Q: The target is IFNe2 from Acipenseroidei: MDLLRRSGLCFLFLCLSQNISLGCKWIQNGEYKHKSSFSLTLLKDMGEKDMSEDVNISIPEELYKLHSKSEIDNKISILHTALGQILKFYKKSEKRTTWDKDQLNQFMSLLHRQKLELNHCKTKGGCVGCKELKQYFKNLKRFLRSQKNSALAWEIIRKKVMDNLIRMELLASHIKNPPAI

The starting minibinder is: QSWPFDESMERFVRETLAQIPNNPRLRRAFARFLAEYFLRGGTPDDIRRLLEFLRRIDPEVARLYEEFLRELQ

Structure prediction before any mutation:
């Protein structure tokens, strides 16, 4: 009986250890990617497809190019923060854009679900790079105000958000399929 | 990287269609998205299994998915 009890406890500990090391279930099971991919399709379809205008606001490329050494918790914090910032932009865009309202509403619903489920994956830790990410979105908000919330400025914002979503999906892929060491 | 038609994808399809039951534009957009998604990363078996699933739960979206599969190949 003692040996069987000890073996069972050891097996349970191994299972718990493996589950802890797997990271975020929402990402690992593919749910993040499914919703992220559809949200990109909706964002692409709701506005002007052939826009050449851009703004001199650089995407924080180094934040999204996290290496395999980066902590999974930090990657999740980056994703969660970016989703929150994007949602803040679109909270009142209904009155200020020419976009399809149904596509915008579905897009926001997808991102809200992503943010909620990633919140279940977060641990109580800091976020390296979240300040820089928030500053980037603050700069986009400043640009939008300087253009008086024009429809053209909102199309530029849409392009910038698509760029961010693409890099966020790549970052999430490193959580699901970490690079070989 | 495989993009299987698994329980996670099945849940995603059910949930999304439940959110857009009376929106023809979104239903068409979703059907096109599914066709592109599986043509890019799915196996022929995954494509067929999704079609069979769609035929059971939403025959209109199933027809649209099938149309986009032909159009995008």
């Amino acid at each position: 009986m003692d040996l069987l009890r000890r073996s069972g406890l050891c097996f349970l500990f191994l299972c718990l250890s493996q589950n802890i090391s797997l990271g975020c279930k929402w990402i690992q099971n593919g749910e993040y990617k499914h919703k992220s991919s559809f949200s990109l399709t909706l964002l692409k379809d709701m506005g002007e497809k052939d826009m050449s205008e851009d703004v001199n606001i650089s995407i924080p490329e180094e934040l999204y190019k996290l290496h395999s050494k980066s902590e999974i918790d930090n990657k999740i914090s980056i994703l969660h923060t970016a989703l929150g910032q994007i949602l803040k932009f679109y909270k009142k865009s209904e009155k200020r854009t020419t976009w399809d309202k149904d596509q915008l509403n579905q897009f926001m619903s997808l991102l809200h679900r992503q943010k909620l489920e990633l919140n279940h994956c977060k641990t109580k830790g800091g976020c390296v790079g979240c300040k820089e990410l928030k500053q980037y979105f603050k700069n986009l908000k400043r640009f939008l105000r300087s253009q008086k919330n024009s429809a053209l400025a909102w199309e530029i914002i849409r392009k910038k958000v698509m760029d961010n979503l693409i890099r966020m999906e790549l970052l999430a892929s490193h959580i699901k399929n970490p690079p070989a060491i | 990287q495989s993009w299987p038609f698994d329980e996670s994808m099945e849940r995603f399809v059910r949930e999304t269609l439940a959110q857009i039951p009376n929106n023809p534009r979104l239903r068409r957009a979703f059907a096109r998205f599914l066709a592109e998604y599986f043509l890019r990363g799915g196996t022929p078996d995954d494509i067929r299994r999704l079609l069979e699933f769609l035929r059971r739960i939403d025959p209109e979206v199933a027809r649209l998915y099938e149309e986009f599969l032909r159009e995008l190949q």

All structures and outcomes here come from computed predictions, with no affinity measured. What happens in the first step, with T16Q and N23K in the binder?

A: Predicted binding is improved, and this design becomes the template, the base for further substitutions. On helix 1, Q16 keeps threonine's contact with target F38, and its longer side chain reaches a hydrogen bond with target Q106. In the following loop, K23 turns a hydrogen bond to target D102 into a salt bridge. Either change could account for the gain.

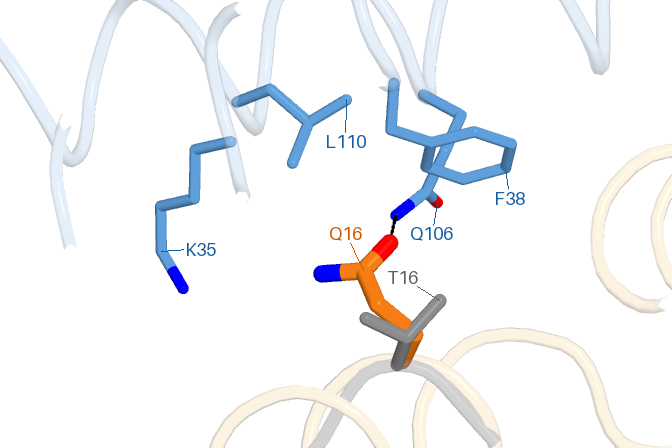
T16Q beside target F38 and Q106, with the old side chain gray, the new one orange and target residues blue. Throughout, dashed lines are the polar contacts of just the one model drawn; the text follows the consensus of the predictions, so the two can differ.

Q: What does W3E do to that template?

A: It greatly improves predicted binding and is carried forward. The tryptophan, in the binder's opening loop, lies against target K33, whereas glutamate has no stable partner. Elsewhere, binder L26 picks up target L42, and binder K23 loses its salt bridge. These contacts do not readily explain so large a gain.

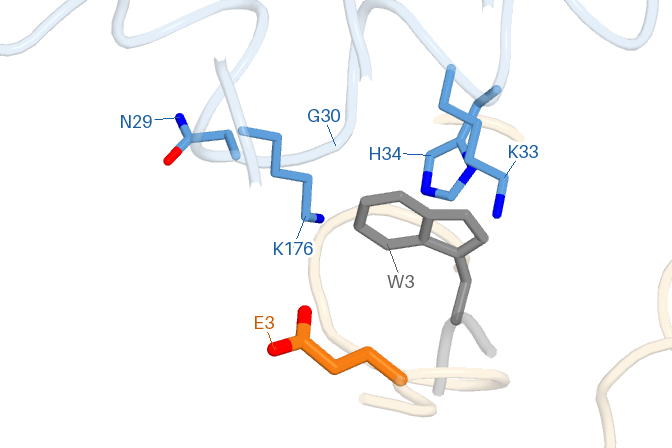
W3E with target N29, G30, K33, H34 and K176.

Q: How about R11L and E15R, both on helix 1?

A: Predicted binding is reduced, so the template stays. Binder R11 pairs with target E31, and binder E15 with target K35 and R113. All these salt bridges disappear: L11 finds no lasting contact, and R15 only grazes target E31. Putting a positive charge where a negative one meets basic residues is a likely cost, though this step does not separate the substitutions.

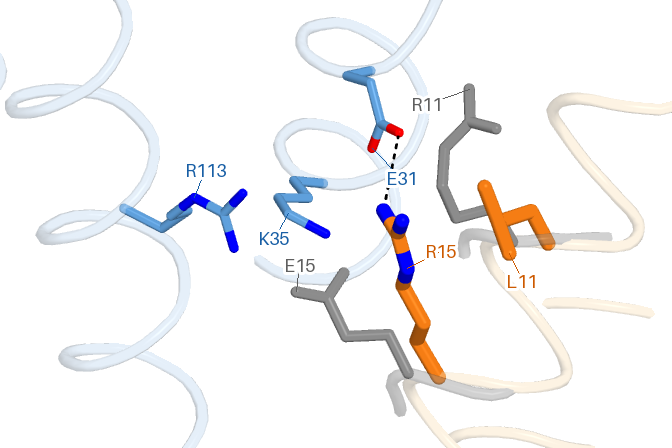
E15R and R11L near target E31, K35 and R113.

Q: And L26Q with F30D, on helix 2?

A: The pair sharply reduces predicted binding and is dropped. In the template, L26 nestles among target L42, D102, Q103 and Q106, while F30 rests on target F38. The variant cannot be placed reliably, so its contacts are unknown. Polar and charged side chains probably substitute poorly in this hydrophobic patch, since burying them means stripping away their water.

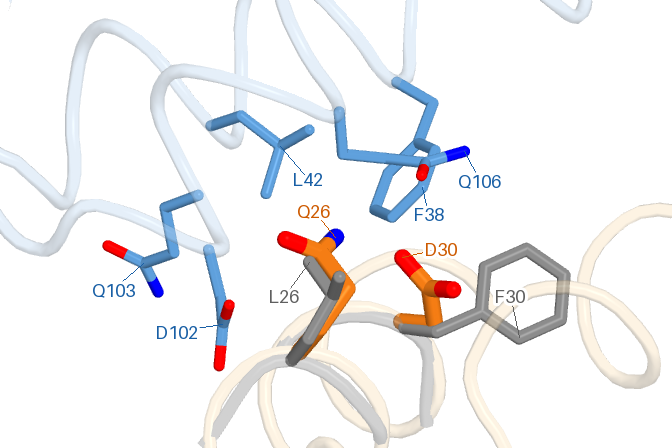
L26Q and F30D laid onto the template's pose, with target F38, L42, D102, Q103 and Q106.

Q: What comes of E3K together with F33L?

A: A large reduction in predicted binding, and neither is kept. Binder position 3 has no steady partner with either charge. On helix 2, F33 covers target S37, F38 and T41, but the smaller leucine no longer reaches T41. Binder K23 regains its salt bridge to target D102, which does not compensate. Losing the ring may matter, although the charge reversal could also contribute.

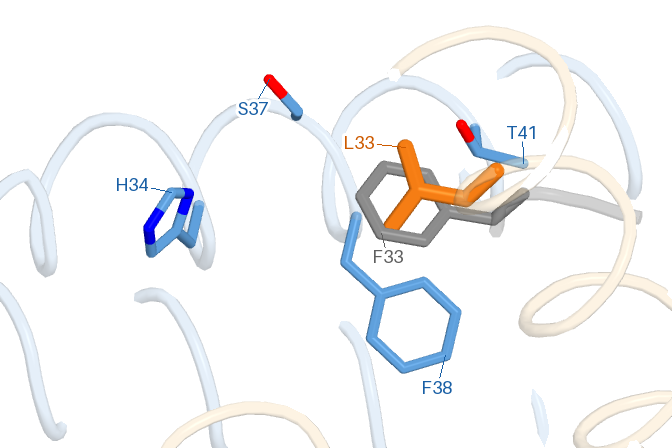
F33L facing target H34, S37, F38 and T41.

Q: What if R11E is made alone?

A: Predicted binding is essentially unchanged, and the template keeps R11. The salt bridge to target E31 gives way to a close approach of like charges, while binder E3 gains a salt bridge to target K176. Either these offset each other or the E31 pairing counts for little. That suggests, without proving, that E15R is the costlier half of its pair with R11L.

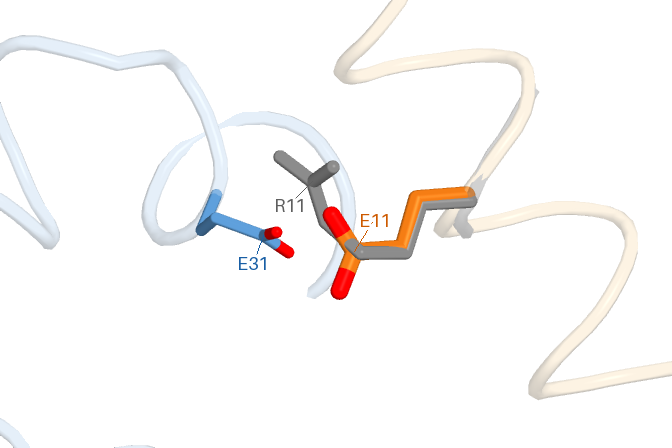
R11E next to target E31.

Q: How do L26F and F30Y fare?

A: Predicted binding is greatly reduced, leaving the template as it is. No dependable bound arrangement emerges to replace the packing of binder L26 around target Q103 and of binder F30 on target F38. Both new side chains are bigger, and tyrosine adds a hydroxyl, so this patch may be sensitive to size as well as polarity.

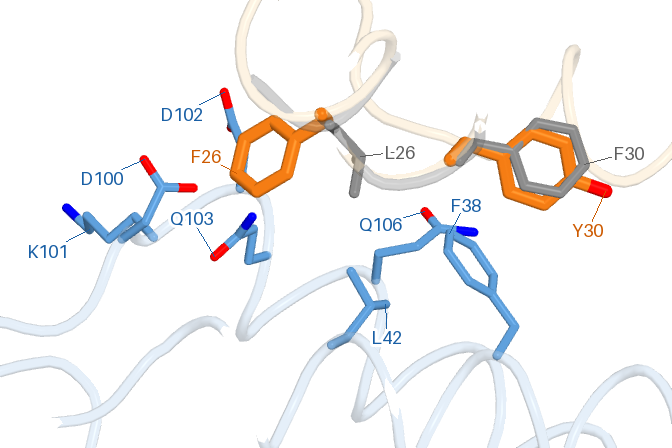
L26F and F30Y superimposed on the template's pose, with target F38, L42, D102, Q103 and Q106.

Q: What about A29I with F33H, on helix 2?

A: This step improves predicted binding and gives a new template. Binder A29 only skims the target, whereas isoleucine is large enough to pack against target D45 and Q103. Binder H33 preserves the ring's contacts with target S37, F38 and T41 and adds a hydrogen bond to T41. Salt bridges also form from binder E3, K23 and R25 to target K33, D102 and D45, respectively, while binder L26 loses target L42. Better filling and polar pairing plausibly help, but neither substitution can take sole credit.

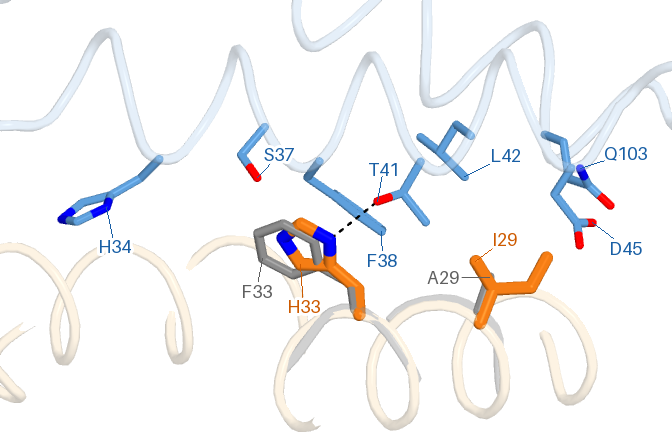
F33H and A29I with target S37, F38, T41, D45 and Q103.

Q: From there, what do Q19M and L26F do?

A: They strongly reduce predicted binding and are discarded. On helix 1, methionine cannot reproduce the hydrogen bond from binder Q19 to target Q106. The binder shifts, and its F26 merely brushes target N19, where leucine sat against target D102, Q103 and Q106. Binder K23 and I29 lose packing too. L26F has now appeared in both this and an earlier large loss, making it a suspect, though it is not isolated.

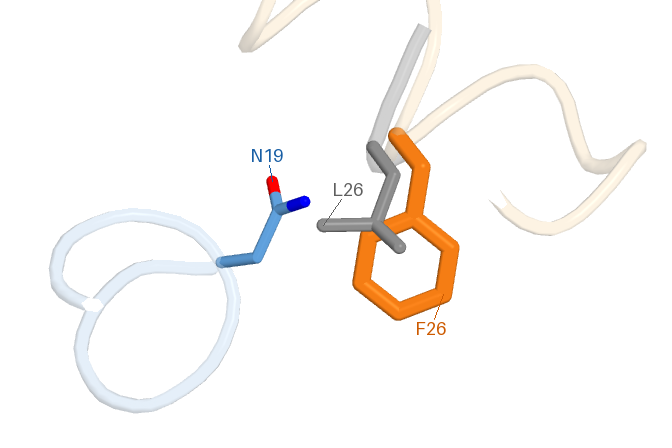
L26F near target N19, with the old binder laid onto the new pose.

Q: And E3D with Q16I?

A: Predicted binding stays about the same, so the template stands. The shorter D3 loses the salt bridge to target K33. Binder I16 still touches target F38 but cannot hydrogen bond to target Q106. Those polar links appear dispensable here, at least while position 16 keeps its packing.

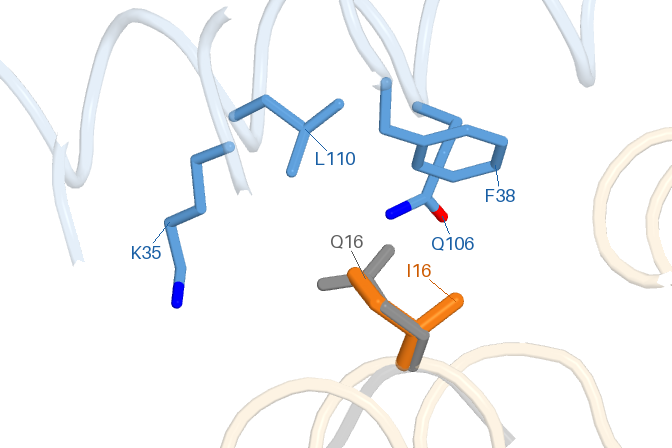
Q16I among target K35, F38, Q106 and L110.

Q: What follows from H33S and Y37W?

A: Reduced predicted binding, and neither is adopted. Binder S33 still hydrogen bonds to target T41 but loses target S37. Further along helix 2, W37 spreads over target K33, H34 and S37 without tyrosine's hydrogen bond to H34. Binder I29 gains target L42, while binder R32 comes near the similarly charged target K49. The missing ring at 33, the change at 37 or that repulsion could each be responsible.

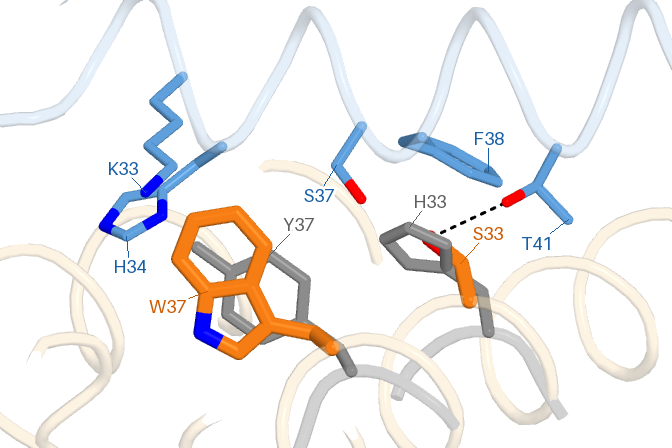
H33S and Y37W with target K33, H34, S37, F38 and T41.

Q: What is the effect of S8D on helix 1?

A: It leaves predicted binding roughly unchanged, and S8 stays. Serine hydrogen bonds to target H34 and the backbone of target N29, while aspartate simply rests against N29. Binder R25 also loses its salt bridge to target D100. None of these bonds seems essential.

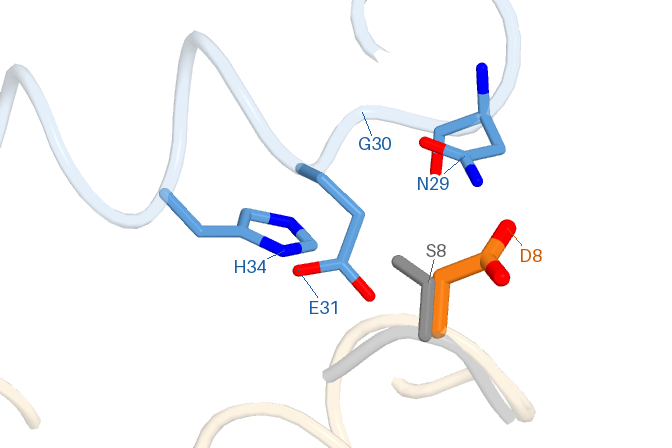
S8D beside target N29, G30, E31 and H34.

Q: How about E3N with F12G?

A: There is no real change in predicted binding, and the template is retained. On helix 1, F12 lies across target H34, K35 and F38, whereas glycine hardly reaches K35. Binder N3 holds target K33 by a hydrogen bond instead of a salt bridge. New hydrogen bonds join the binder's S2 backbone to target K33 and binder H33 to target S37, while those from binder S8 to target H34 and binder Q16 to target Q106 vanish. The contacts do not clearly explain why removing a whole ring costs so little.

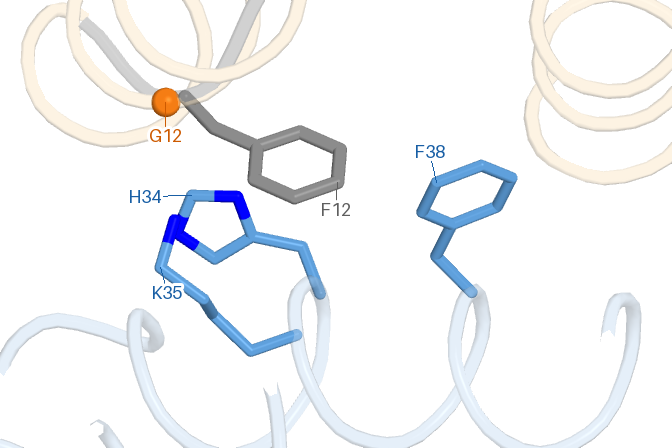
F12G opposite target H34, K35 and F38.

Q: What happens with H33F and Y37Q?

A: Predicted binding is about level with the template, which stays. Binder F33 covers the same target residues as histidine, minus the hydrogen bond to T41. Binder Q37 loses the bond to target H34 and scarcely meets target S37. Either ring seems to serve at 33, and tyrosine looks replaceable in this setting.

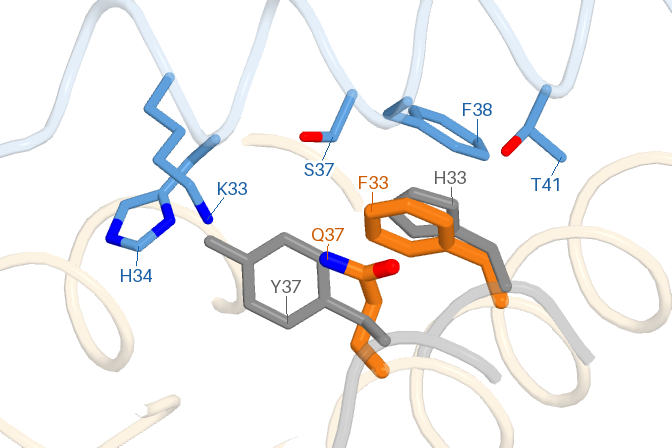
H33F and Y37Q with target H34, S37, F38 and T41.

Q: And S8A with M9F, on helix 1?

A: The pair leaves predicted binding much the same and is not kept. Alanine gives up serine's hydrogen bonds, while F9 leans on target H34 as methionine does. Binder E3 trades its salt bridge for packing on target G30 and K33, and the binder's Q1 backbone hydrogen bonds to that lysine. This end of the binder apparently accepts several arrangements.

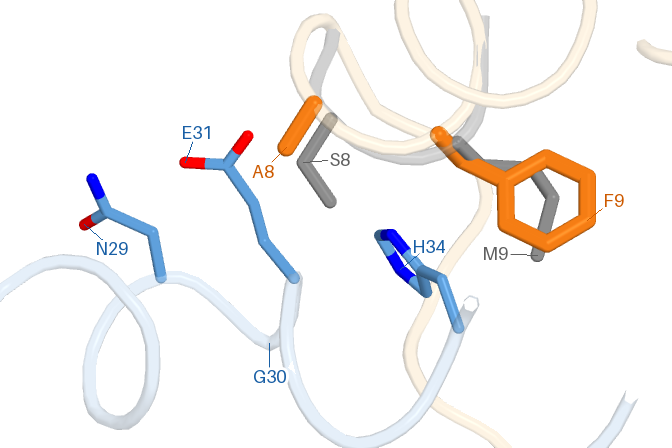
S8A and M9F near target N29, G30, E31 and H34.

Q: What about F30I with Y37Q?

A: Predicted binding is heavily reduced, and the template holds. With no trustworthy placement, there is no telling what replaces the contacts of binder F30 with target F38, or binder Y37 with target H34 and S37. Since Y37Q is tolerated alongside H33F, F30I is the likelier cause. Isoleucine is hydrophobic too, so the flat aromatic shape may be what matters.

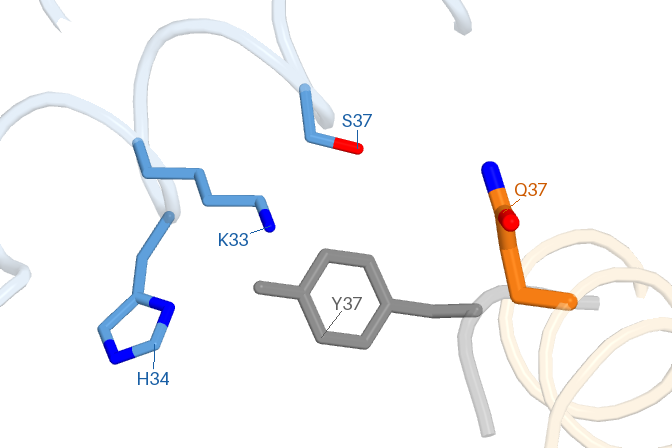
Y37Q laid onto the template's pose, with target K33, H34 and S37.

Q: How do R11D and H33F compare with the template?

A: Predicted binding is effectively unchanged, and neither is carried forward. Binder D11 loses the salt bridge to target E31, and binder F33 keeps its packing without the hydrogen bond to target T41. This agrees with earlier steps in which neither link seems necessary.

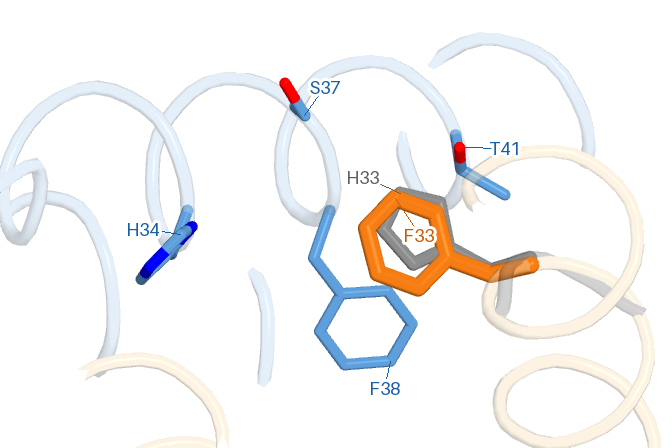
H33F against target H34, S37, F38 and T41.

Q: And R25I with Y37Q?

A: This step greatly reduces predicted binding and is set aside. At the start of helix 2, R25 forms salt bridges with target D45 and D100 and a hydrogen bond with target Q103, none of which isoleucine can make. The variant has no reliable pose, so the fate of binder position 37's contacts with target H34 and S37 is unknown. Given the earlier tolerance of Y37Q, losing arginine is the more probable cause, although the substitutions may interact.

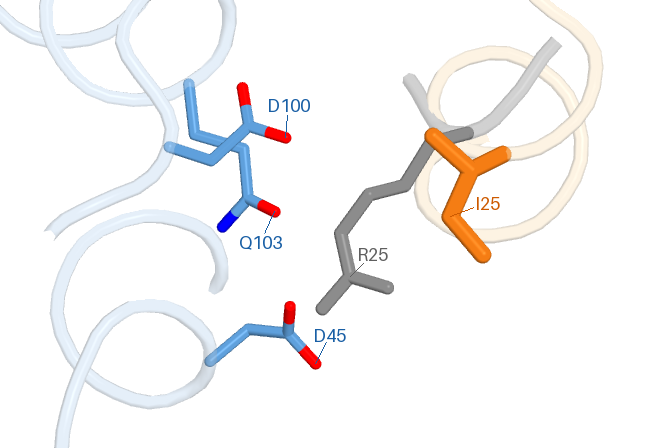
R25I superimposed on the template's pose, with target D45, D100 and Q103.

Q: Which design is best overall?

A: The template carrying W3E, T16Q, N23K, A29I and F33H. Its predicted binding is greatly improved over the start, and its interface is modelled with confidence. Its sequence is: QSEPFDESMERFVREQLAQIPNKPRLRRIFARHLAEYFLRGGTPDDIRRLLEFLRRIDPEVARLYEEFLRELQ

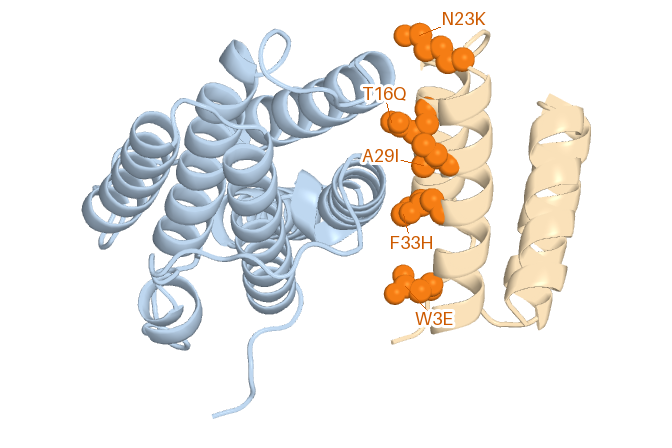
The final complex, with the target pale blue, the binder pale orange and side chains that differ from the start as orange spheres.

Q: What does this target want from a binder?

A: The predictions favor an interface anchored on helix 2: arginine at 25 for target D45 and D100, leucine at 26 against target D102, Q103 and Q106, and phenylalanine at 30 on target F38. They also favor isoleucine at 29 and a ring at 33, either histidine or phenylalanine, over target S37, F38 and T41. Supporting these are glutamate at 15 facing target K35 and R113, glutamine at 19 for target Q106, and lysine at 23 near target D102. These preferences are inferred from paired substitutions.

The one isolated gain comes from replacing binder W3 with glutamate, though aspartate and asparagine are later tolerated there. Binder positions 8, 9, 11, 12 and 16 also accept some change. The predictions argue against making 26 and 30 polar or bulkier, removing the rings at 30 or 33, neutralizing 25, or making 15 positive.